# Designing a minibinder against a seed plant E2 ubiquitin-conjugating enzyme

The surface covered on this seed plant E2 ubiquitin-conjugating enzyme is a helix near its N-terminus and the neighbouring loops. An 80-residue minibinder lays its first two helices against it.

Target: MSASSASSRKTLSKIACNRLQKELAEWQVNPPAGFKHKVTDNLQRWVIEVNGAPGTLYADETYNLQVDFPEHYPMEAPQVIFVPPAPLHPHIYSNGHICLDILYDSWSPAMTVSSICISILSMLSSSTVKQRPEDNDRYVKNCRNGRSPKETRWWFHDDKV

Starting binder: MSERERELAKFARAFLEFMVYLFPDHPDEEEKFKELVREFLEIAREMGGIDKELFLRDAREILGEYPILYRRVEEVLEEQ

The two are predicted to dock like this:
Amino acid sequence: MSASSASSRKTLSKIACNRLQKELAEWQVNPPAGFKHKVTDNLQRWVIEVNGAPGTLYADETYNLQVDFPEHYPMEAPQVIFVPPAPLHPHIYSNGHICLDILYDSWSPAMTVSSICISILSMLSSSTVKQRPEDNDRYVKNCRNGRSPKETRWWFHDDKV
Amino acid sequence: MSERERELAKFARAFLEFMVYLFPDHPDEEEKFKELVREFLEIAREMGGIDKELFLRDAREILGEYPILYRRVEEVLEEQ
């Protein structure tokens, strides 16, 4: 028994491994424009360089995404965050968390890392302002108390406040 | 149908669609295909078990144009 990831991370299922190998091969043949996959030793974590699109508020800026895959990917969505410093955007928190529905309630196993990346770049490119979400300080404080994006998202779906 | 059964049915359909994405309808890689089906069924059993009739119905719908892949699903279910 290996001790290398004993804390909270589980080994990828054969299903997840095969899916990721297929996605990586397709990325190598047809990489999405504006993105680079950075080689790492950790199959369960991809780091992706994101180049802001020309003609947008993020032109000539470069950011990094961290993608962490759950054991049963793609039946479950990956965790996707910006590695700080994160872009200033009304749907991106200062800790790198991203408010984008396909990462949560609208996830589909048909979606790929490439399609996630394209959606995030589209979200960046459509913004007319560079600012944090209005609840940034509260959200980030709640994350320091151990809450994840999935756990804190239900705050916005709860109409009892 | 219980909420757990609905969740398992969604996962089963997603798995079958993924198998179409991963494998061509081709004689090669039979054991790799079957190993993934067996892993899915084990996961499903741990989550409360799957309705085999519903799974076969979904498999006929999703794999209907892929007779080699469909037959392999049938063969694994016969092992169970």
């Amino acid at each position: 028994m290996s001790a290398s990831s004993a804390s909270s991370r589980k080994t990828l299922s054969k299903i997840a491994c095969n899916r990721l190998q297929k996605e990586l091969a397709e990325w190598q043949v047809n990489p999405p424009a504006g993105f680079k996959h950075k080689v790492t030793d950790n199959l369960q974590r991809w780091v992706i360089e994101v180049n802001g699109a020309p003609g947008t508020l993020y032109a000539d800026e470069t950011y990094n995404l961290q993608v962490d895959f759950p054991e049963h990917y793609p039946m479950e969505a990956p965790q996707v965050i910006f590695v700080p410093p994160a872009p200033l955007h009304p749907h991106i928190y200062s800790n790198g968390h991203i408010c984008l529905d396909i990462l949560y309630d609208s996830w589909s196993p048909a979606m790929t890392v490439s399609s996630i990346c394209i959606s995030i770049l589209s979200m960046l490119s459509s913004s007319t302002v560079k600012q944090r979400p209005e609840d940034n300080d509260r959200y980030v404080k709640n994350c320091r108390n151990g809450r994840s994006p999935k756990e804190t998202r239900w705050w916005f779906h709860d109409d009892k406040v | 149908m219980s909420e757990r059964e609905r969740e398992l049915a969604k996962f089963a359909r997603a798995f079958l669609e993924f198998m179409v994405y991963l494998f061509p309808d081709h004689p090669d890689e039979e054991e790799k295909f079957k190993e993934l089906v067996r892993e899915f069924l084990e996961i499903a059993r741990e989550m409360g078990g799957i309705d085999k009739e519903l799974f076969l119905r979904d498999a006929r719908e999703i794999l209907g144009e892929y007779p080699i892949l469909y037959r392999r699903v049938e063969e694994v279910l016969e092992e169970q």

The target helix presents K14, I15, N18, R19, K22 and E26, while its loops supply S13, H72, M75 and P109. All structures and outcomes here are computed, not measured, and real binding may differ.

Each candidate changes the current lead, initially the starting binder, and is compared with it. Changes always refer to binder residues.

## Candidate 1

Q: What does F11Y+E39D do to the starting design?

A: It comes out far behind in the prediction. In the lead, helix 1's F11 grazes target M75, while helix 2's E39 lies against target S13, K14 and I15, hydrogen-bonding to the backbone of the latter two. The candidate has no reliable placement. Aspartate may be too short for those bonds, though the added tyrosine hydroxyl could also matter.

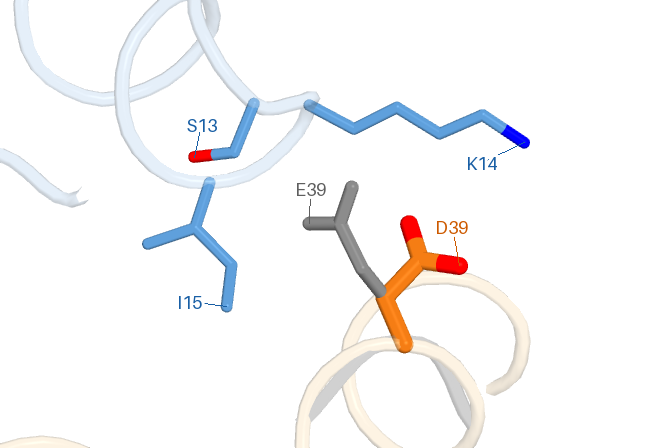
E39D beside target S13, K14 and I15, overlaid on the lead's pose, with the old side chain gray, the new one orange and target residues blue. The close-ups each come from a single predicted structure, whose polar contacts are dashed; a bond that most other predictions lack is treated as absent in the text.

## Candidate 2

Q: How does F18W fare?

A: It is predicted to bind much worse. F18, on helix 1, rests against target I15 and R19, and with tryptophan the docking becomes uncertain. The larger ring system may crowd this spot.

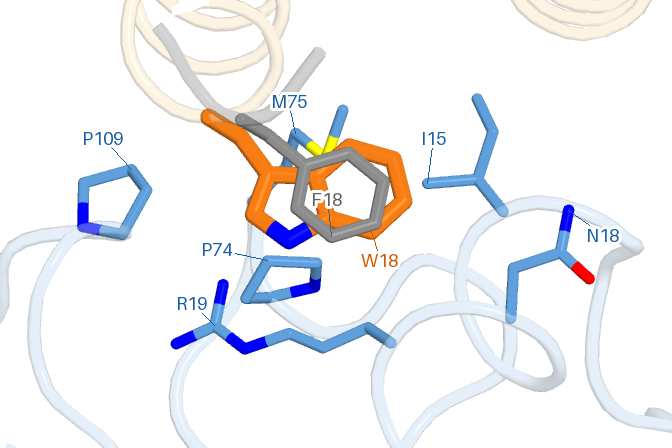
F18W with target I15, N18, R19, P74, M75 and P109.

## Candidate 3

Q: What is the effect of F15M?

A: The prediction puts it far behind. Helix 1's F15 meets two hydrophobic target residues, I15 and M75. Methionine is also hydrophobic, yet yields no dependable pose, suggesting that the flat, rigid ring matters.

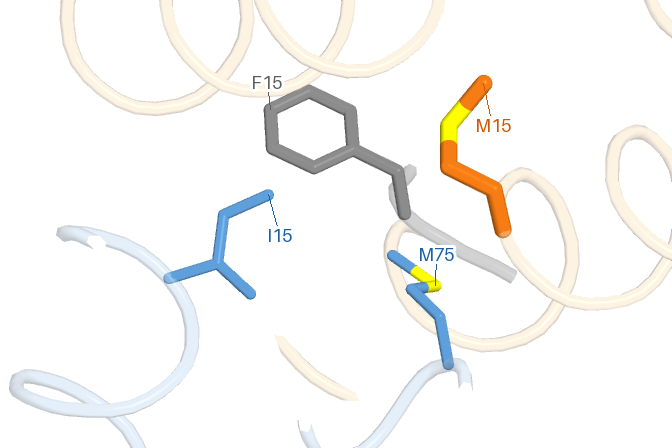
F15M beside target I15 and M75.

## Candidate 4

Q: How does L36D+E39G compare with the current lead?

A: Predicted binding is far worse. On helix 2, L36 covers target K14, I15 and N18, next to E39's hydrogen bonds. The candidate's position is unresolved. Aspartate brings charge to a nonpolar contact, while glycine removes the bonding side chain and can loosen a helix; either could be responsible.

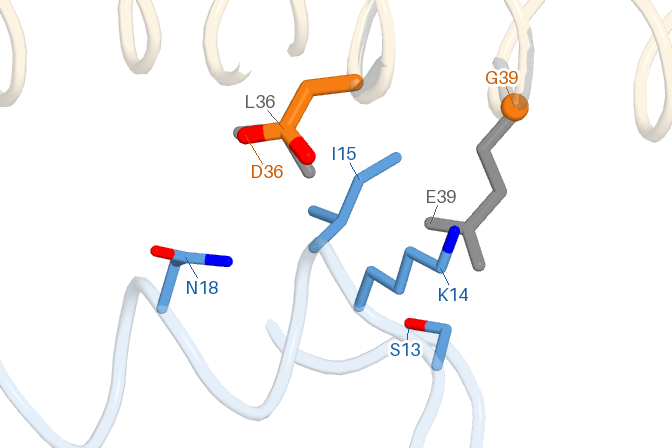
L36D+E39G, overlaid on the lead's pose, with target S13, K14, I15 and N18.

## Candidate 5

Q: What happens with F15W+K32H?

A: This pair falls far behind in the prediction. The lead has F15 against target I15 and M75, and helix 2's K32 hydrogen-bonded to target N18. No trustworthy arrangement emerges for the candidate. Tryptophan may be too bulky, or histidine too short.

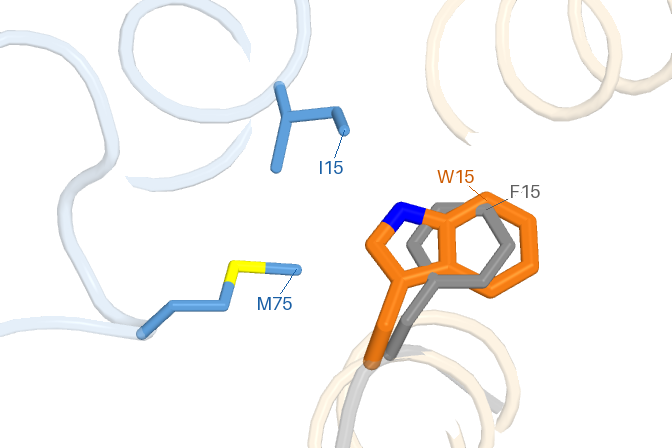
F15W, overlaid on the lead's pose, near target I15 and M75.

## Candidate 6

Q: Where does E35L+L36M land?

A: Far behind the current lead in the prediction. Helix 2's E35 only brushes target K14, whereas L36 nestles against target K14, I15 and N18. The new contacts are uncertain. Losing an acid near lysine could hurt, as could exchanging branched leucine for flexible methionine.

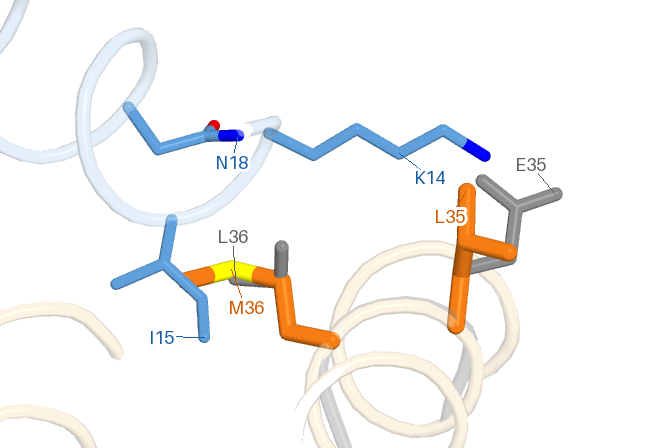
E35L+L36M, overlaid on the lead's pose, with target K14, I15 and N18.

## Candidate 7

Q: What does F15Y do?

A: It is predicted to bind far worse. Tyrosine adds just a hydroxyl to the ring that meets target I15 and M75, yet the binder no longer docks convincingly. Together with F15M, this suggests a need for both phenylalanine's shape and its nonpolar character.

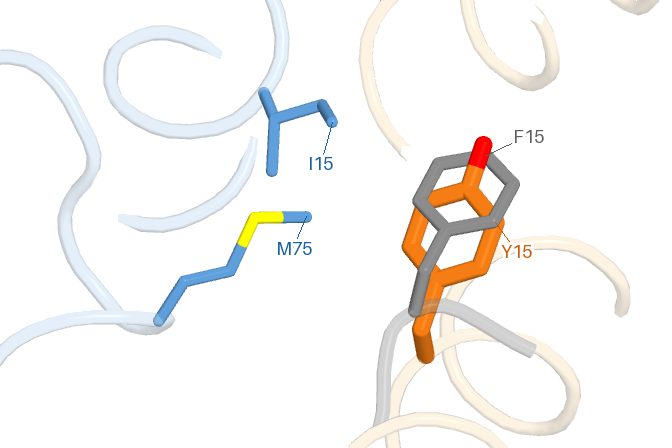
F15Y next to target I15 and M75.

## Candidate 8

Q: How does F15Q+F18Y perform?

A: It trails by a wide margin in the prediction. The lead's two rings cover target I15, M75 and R19 between them; the candidate finds no clear pose. Polar glutamine seems ill suited to position 15, but its effect cannot be separated from the tyrosine's.

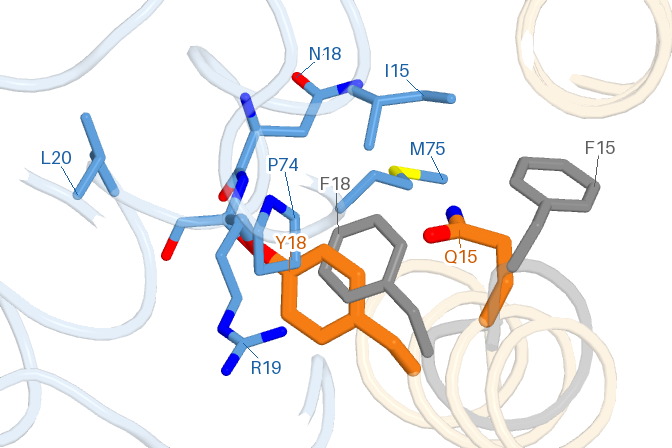
F15Q+F18Y among target I15, N18, R19, L20, P74 and M75.

## Candidate 9

Q: What comes of F11V+L22A?

A: It is predicted to bind worse. Both helix 1 side chains shrink: F11, which lightly touches target M75, and L22, which leans on target N18 and K22. The resulting placement is unreliable, perhaps because less nonpolar surface meets the target.

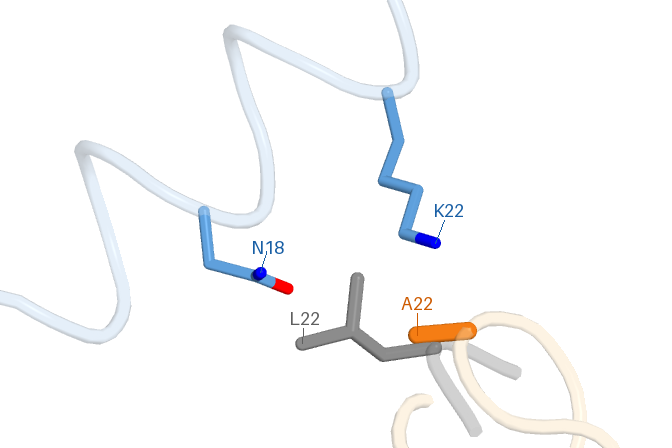
L22A beside target N18 and K22.

## Candidate 10

Q: How does the prediction treat F18L+L22W?

A: It comes out far behind. F18's contacts with target I15 and R19, and L22's with target N18 and K22, give way to an uncertain complex. Leucine may fit poorly at 18, or tryptophan may overfill position 22.

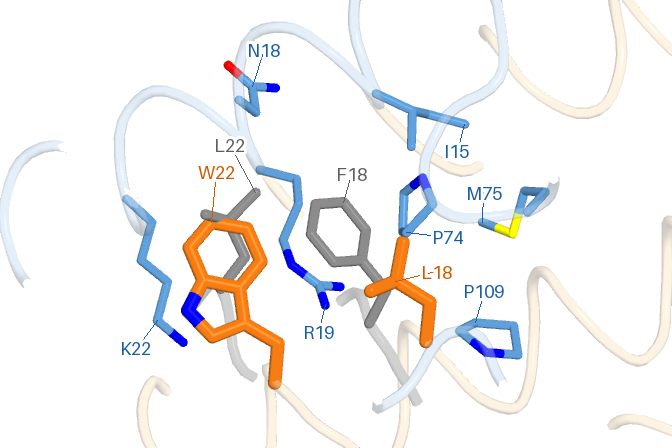
F18L+L22W with target I15, N18, R19, K22, P74, M75 and P109.

## Candidate 11

Q: What is the result of L22A+K32R?

A: Predicted binding is worse. In the lead, L22 touches target N18 and K22, and K32 hydrogen-bonds to the same asparagine. The candidate has no settled pose. Sharing L22A with candidate 9 points toward the lost leucine, although that change is never tested alone.

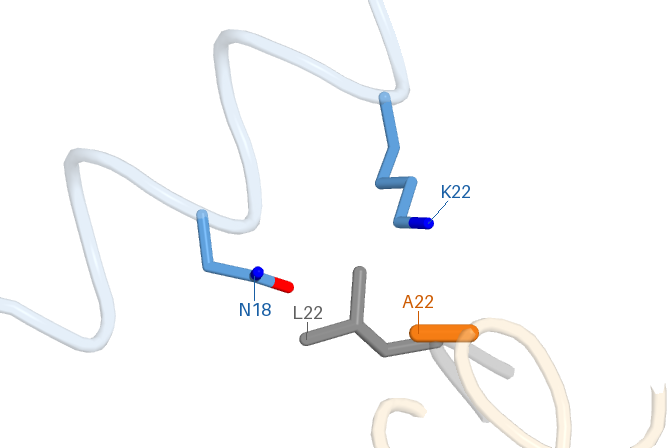
L22A near target N18 and K22.

## Candidate 12

Q: How does M47R fare?

A: It comes out far ahead in the prediction and becomes the current lead. M47, on helix 2, has no lasting target contact. Arginine lies against target M75 and forms a salt bridge with target E76. Its long, positively charged side chain apparently extends the interface to an acidic loop residue.

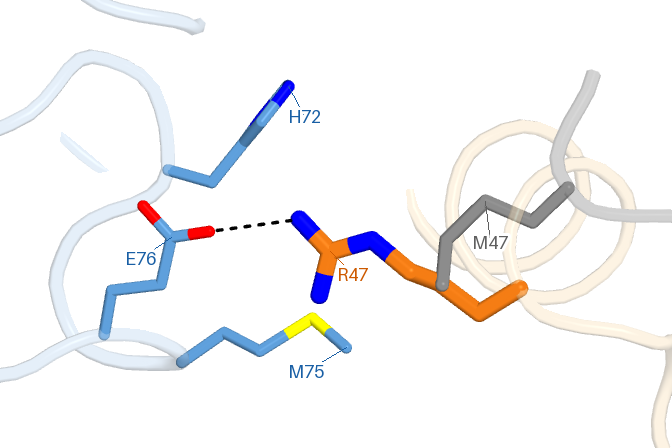
M47R with target H72, M75 and E76.

## Candidate 13

Q: What does E17M do to the current lead?

A: It is predicted to bind worse, so it is dropped. Neither glutamate nor methionine holds a steady target contact from this helix 1 position, and the contacts leave the decline unexplained.

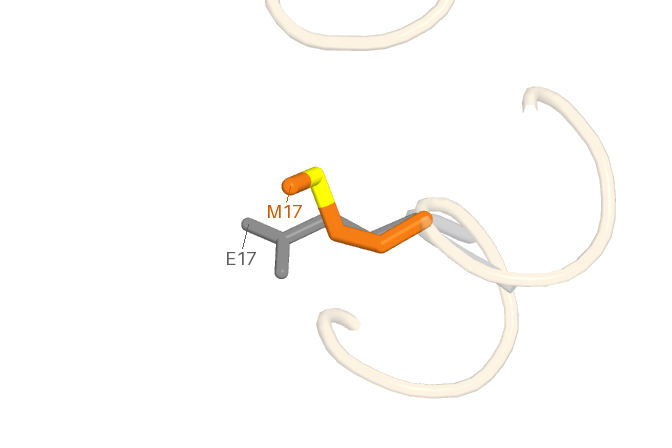
E17M, with no target residue close enough to draw.

## Candidate 14

Q: What is the effect of F11L?

A: It comes out about level in the prediction, and F11 stays. In the current lead, F11 rests on target M75; leucine touches target P109 instead. One nonpolar contact seems to substitute for another.

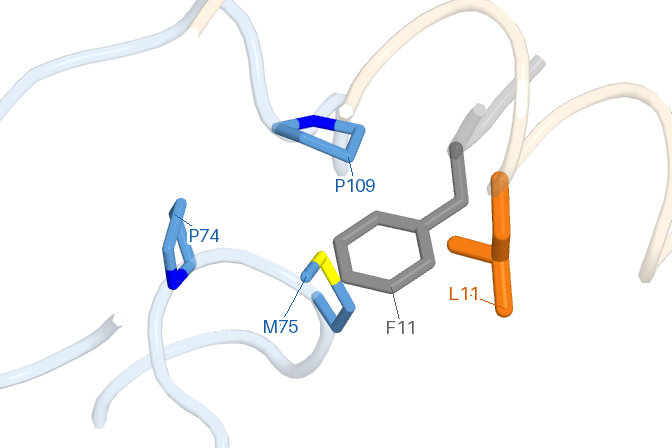
F11L near target P74, M75 and P109.

## Candidate 15

Q: How does V37F+L54Q compare?

A: The prediction places it behind. Position 37 on helix 2 and position 54 on helix 3 make no consistent target contact before or after. Added bulk or added polarity might disturb the binder's own fold, but the interface offers no explanation.

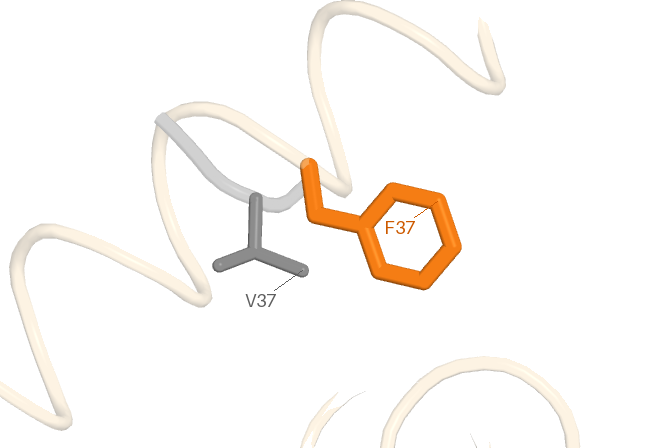
V37F, with no target residue near enough to show.

## Candidate 16

Q: What happens with L63F?

A: It is predicted to bind worse. Neither leucine nor phenylalanine at this helix 3 position steadily touches the target. Any cost is presumably indirect, perhaps from fitting a larger side chain among the binder's helices.

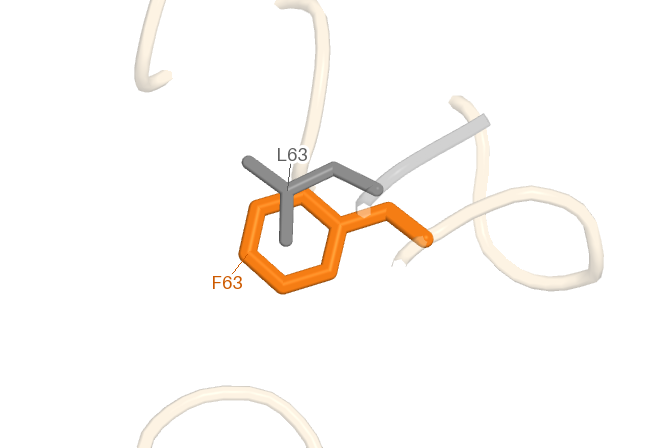
L63F, with no target residue within drawing range.

## Candidate 17

Q: Where does A9V+F18S land?

A: It comes out far ahead in the prediction and takes over as the current lead. Position 9, on helix 1, has no steady target contact with either residue. In the previous lead F18 meets target N18 and R19, whereas serine touches target P74. Binder F11 also gains contacts with target H72 and E76, and binder A14 with target M75.

A small residue at 18 may let helix 1 settle closer to that loop, consistent with the poor predictions for candidates carrying tryptophan, tyrosine or leucine there. Those lack R47, however, and neither A9V nor F18S is tested alone, so the credit belongs to the pair.

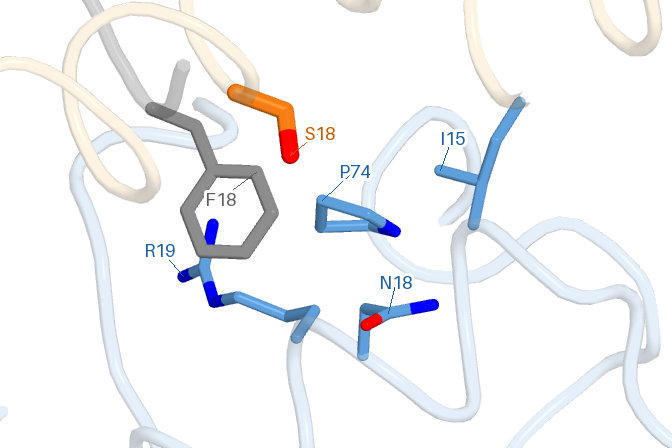
F18S with target I15, N18, R19 and P74.

## What this target wants from a binder

The best design carries A9V+F18S+M47R. It is predicted to bind far better than the start, with a confidently modelled interface.

Final binder: MSERERELVKFARAFLESMVYLFPDHPDEEEKFKELVREFLEIARERGGIDKELFLRDAREILGEYPILYRRVEEVLEEQ

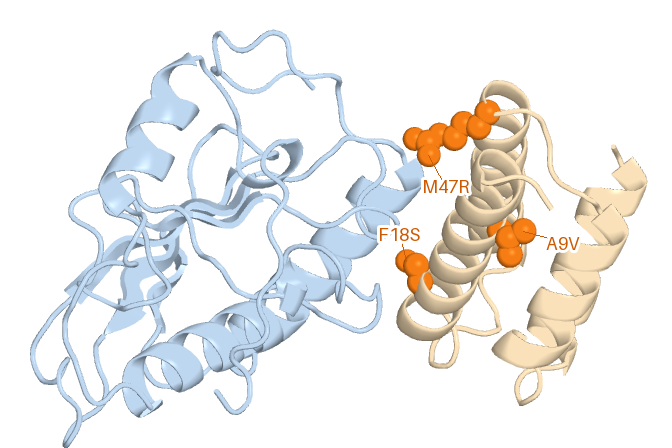
The whole final complex, with the target pale blue, the binder pale orange and side chains that differ from the start as orange spheres.

On binder helix 1, the predictions favor phenylalanine at 15 against target I15 and M75, and leucine at 22 against target N18 and K22. Position 11 takes a sizeable nonpolar residue, with leucine matching phenylalanine where compared. Small serine at 18, alongside V9, is favored beside target P74. Binder A14 meets target M75 and P109, and binder E17 now reaches P109 too. Binder Y21, never varied, spans target R19, K22, E23 and T112 and hydrogen-bonds to target E26.

On helix 2, the clearest single gain is arginine at 47, paired with target E76. The predictions also favor keeping L36 against target K14, I15 and N18, E39 bonded to the backbone of target K14 and I15, and E35, now salt-bridged to target K14, though these three are changed only in pairs. Binder I43 adds contact with target H72.

The predictions disfavor replacing F15, even with close relatives, and putting tryptophan at 18. Shortening L22 or E39 also looks costly, on evidence from paired changes. Finally, lacking a target contact does not make a position free to change: E17M, V37F+L54Q and L63F all come out behind in the prediction.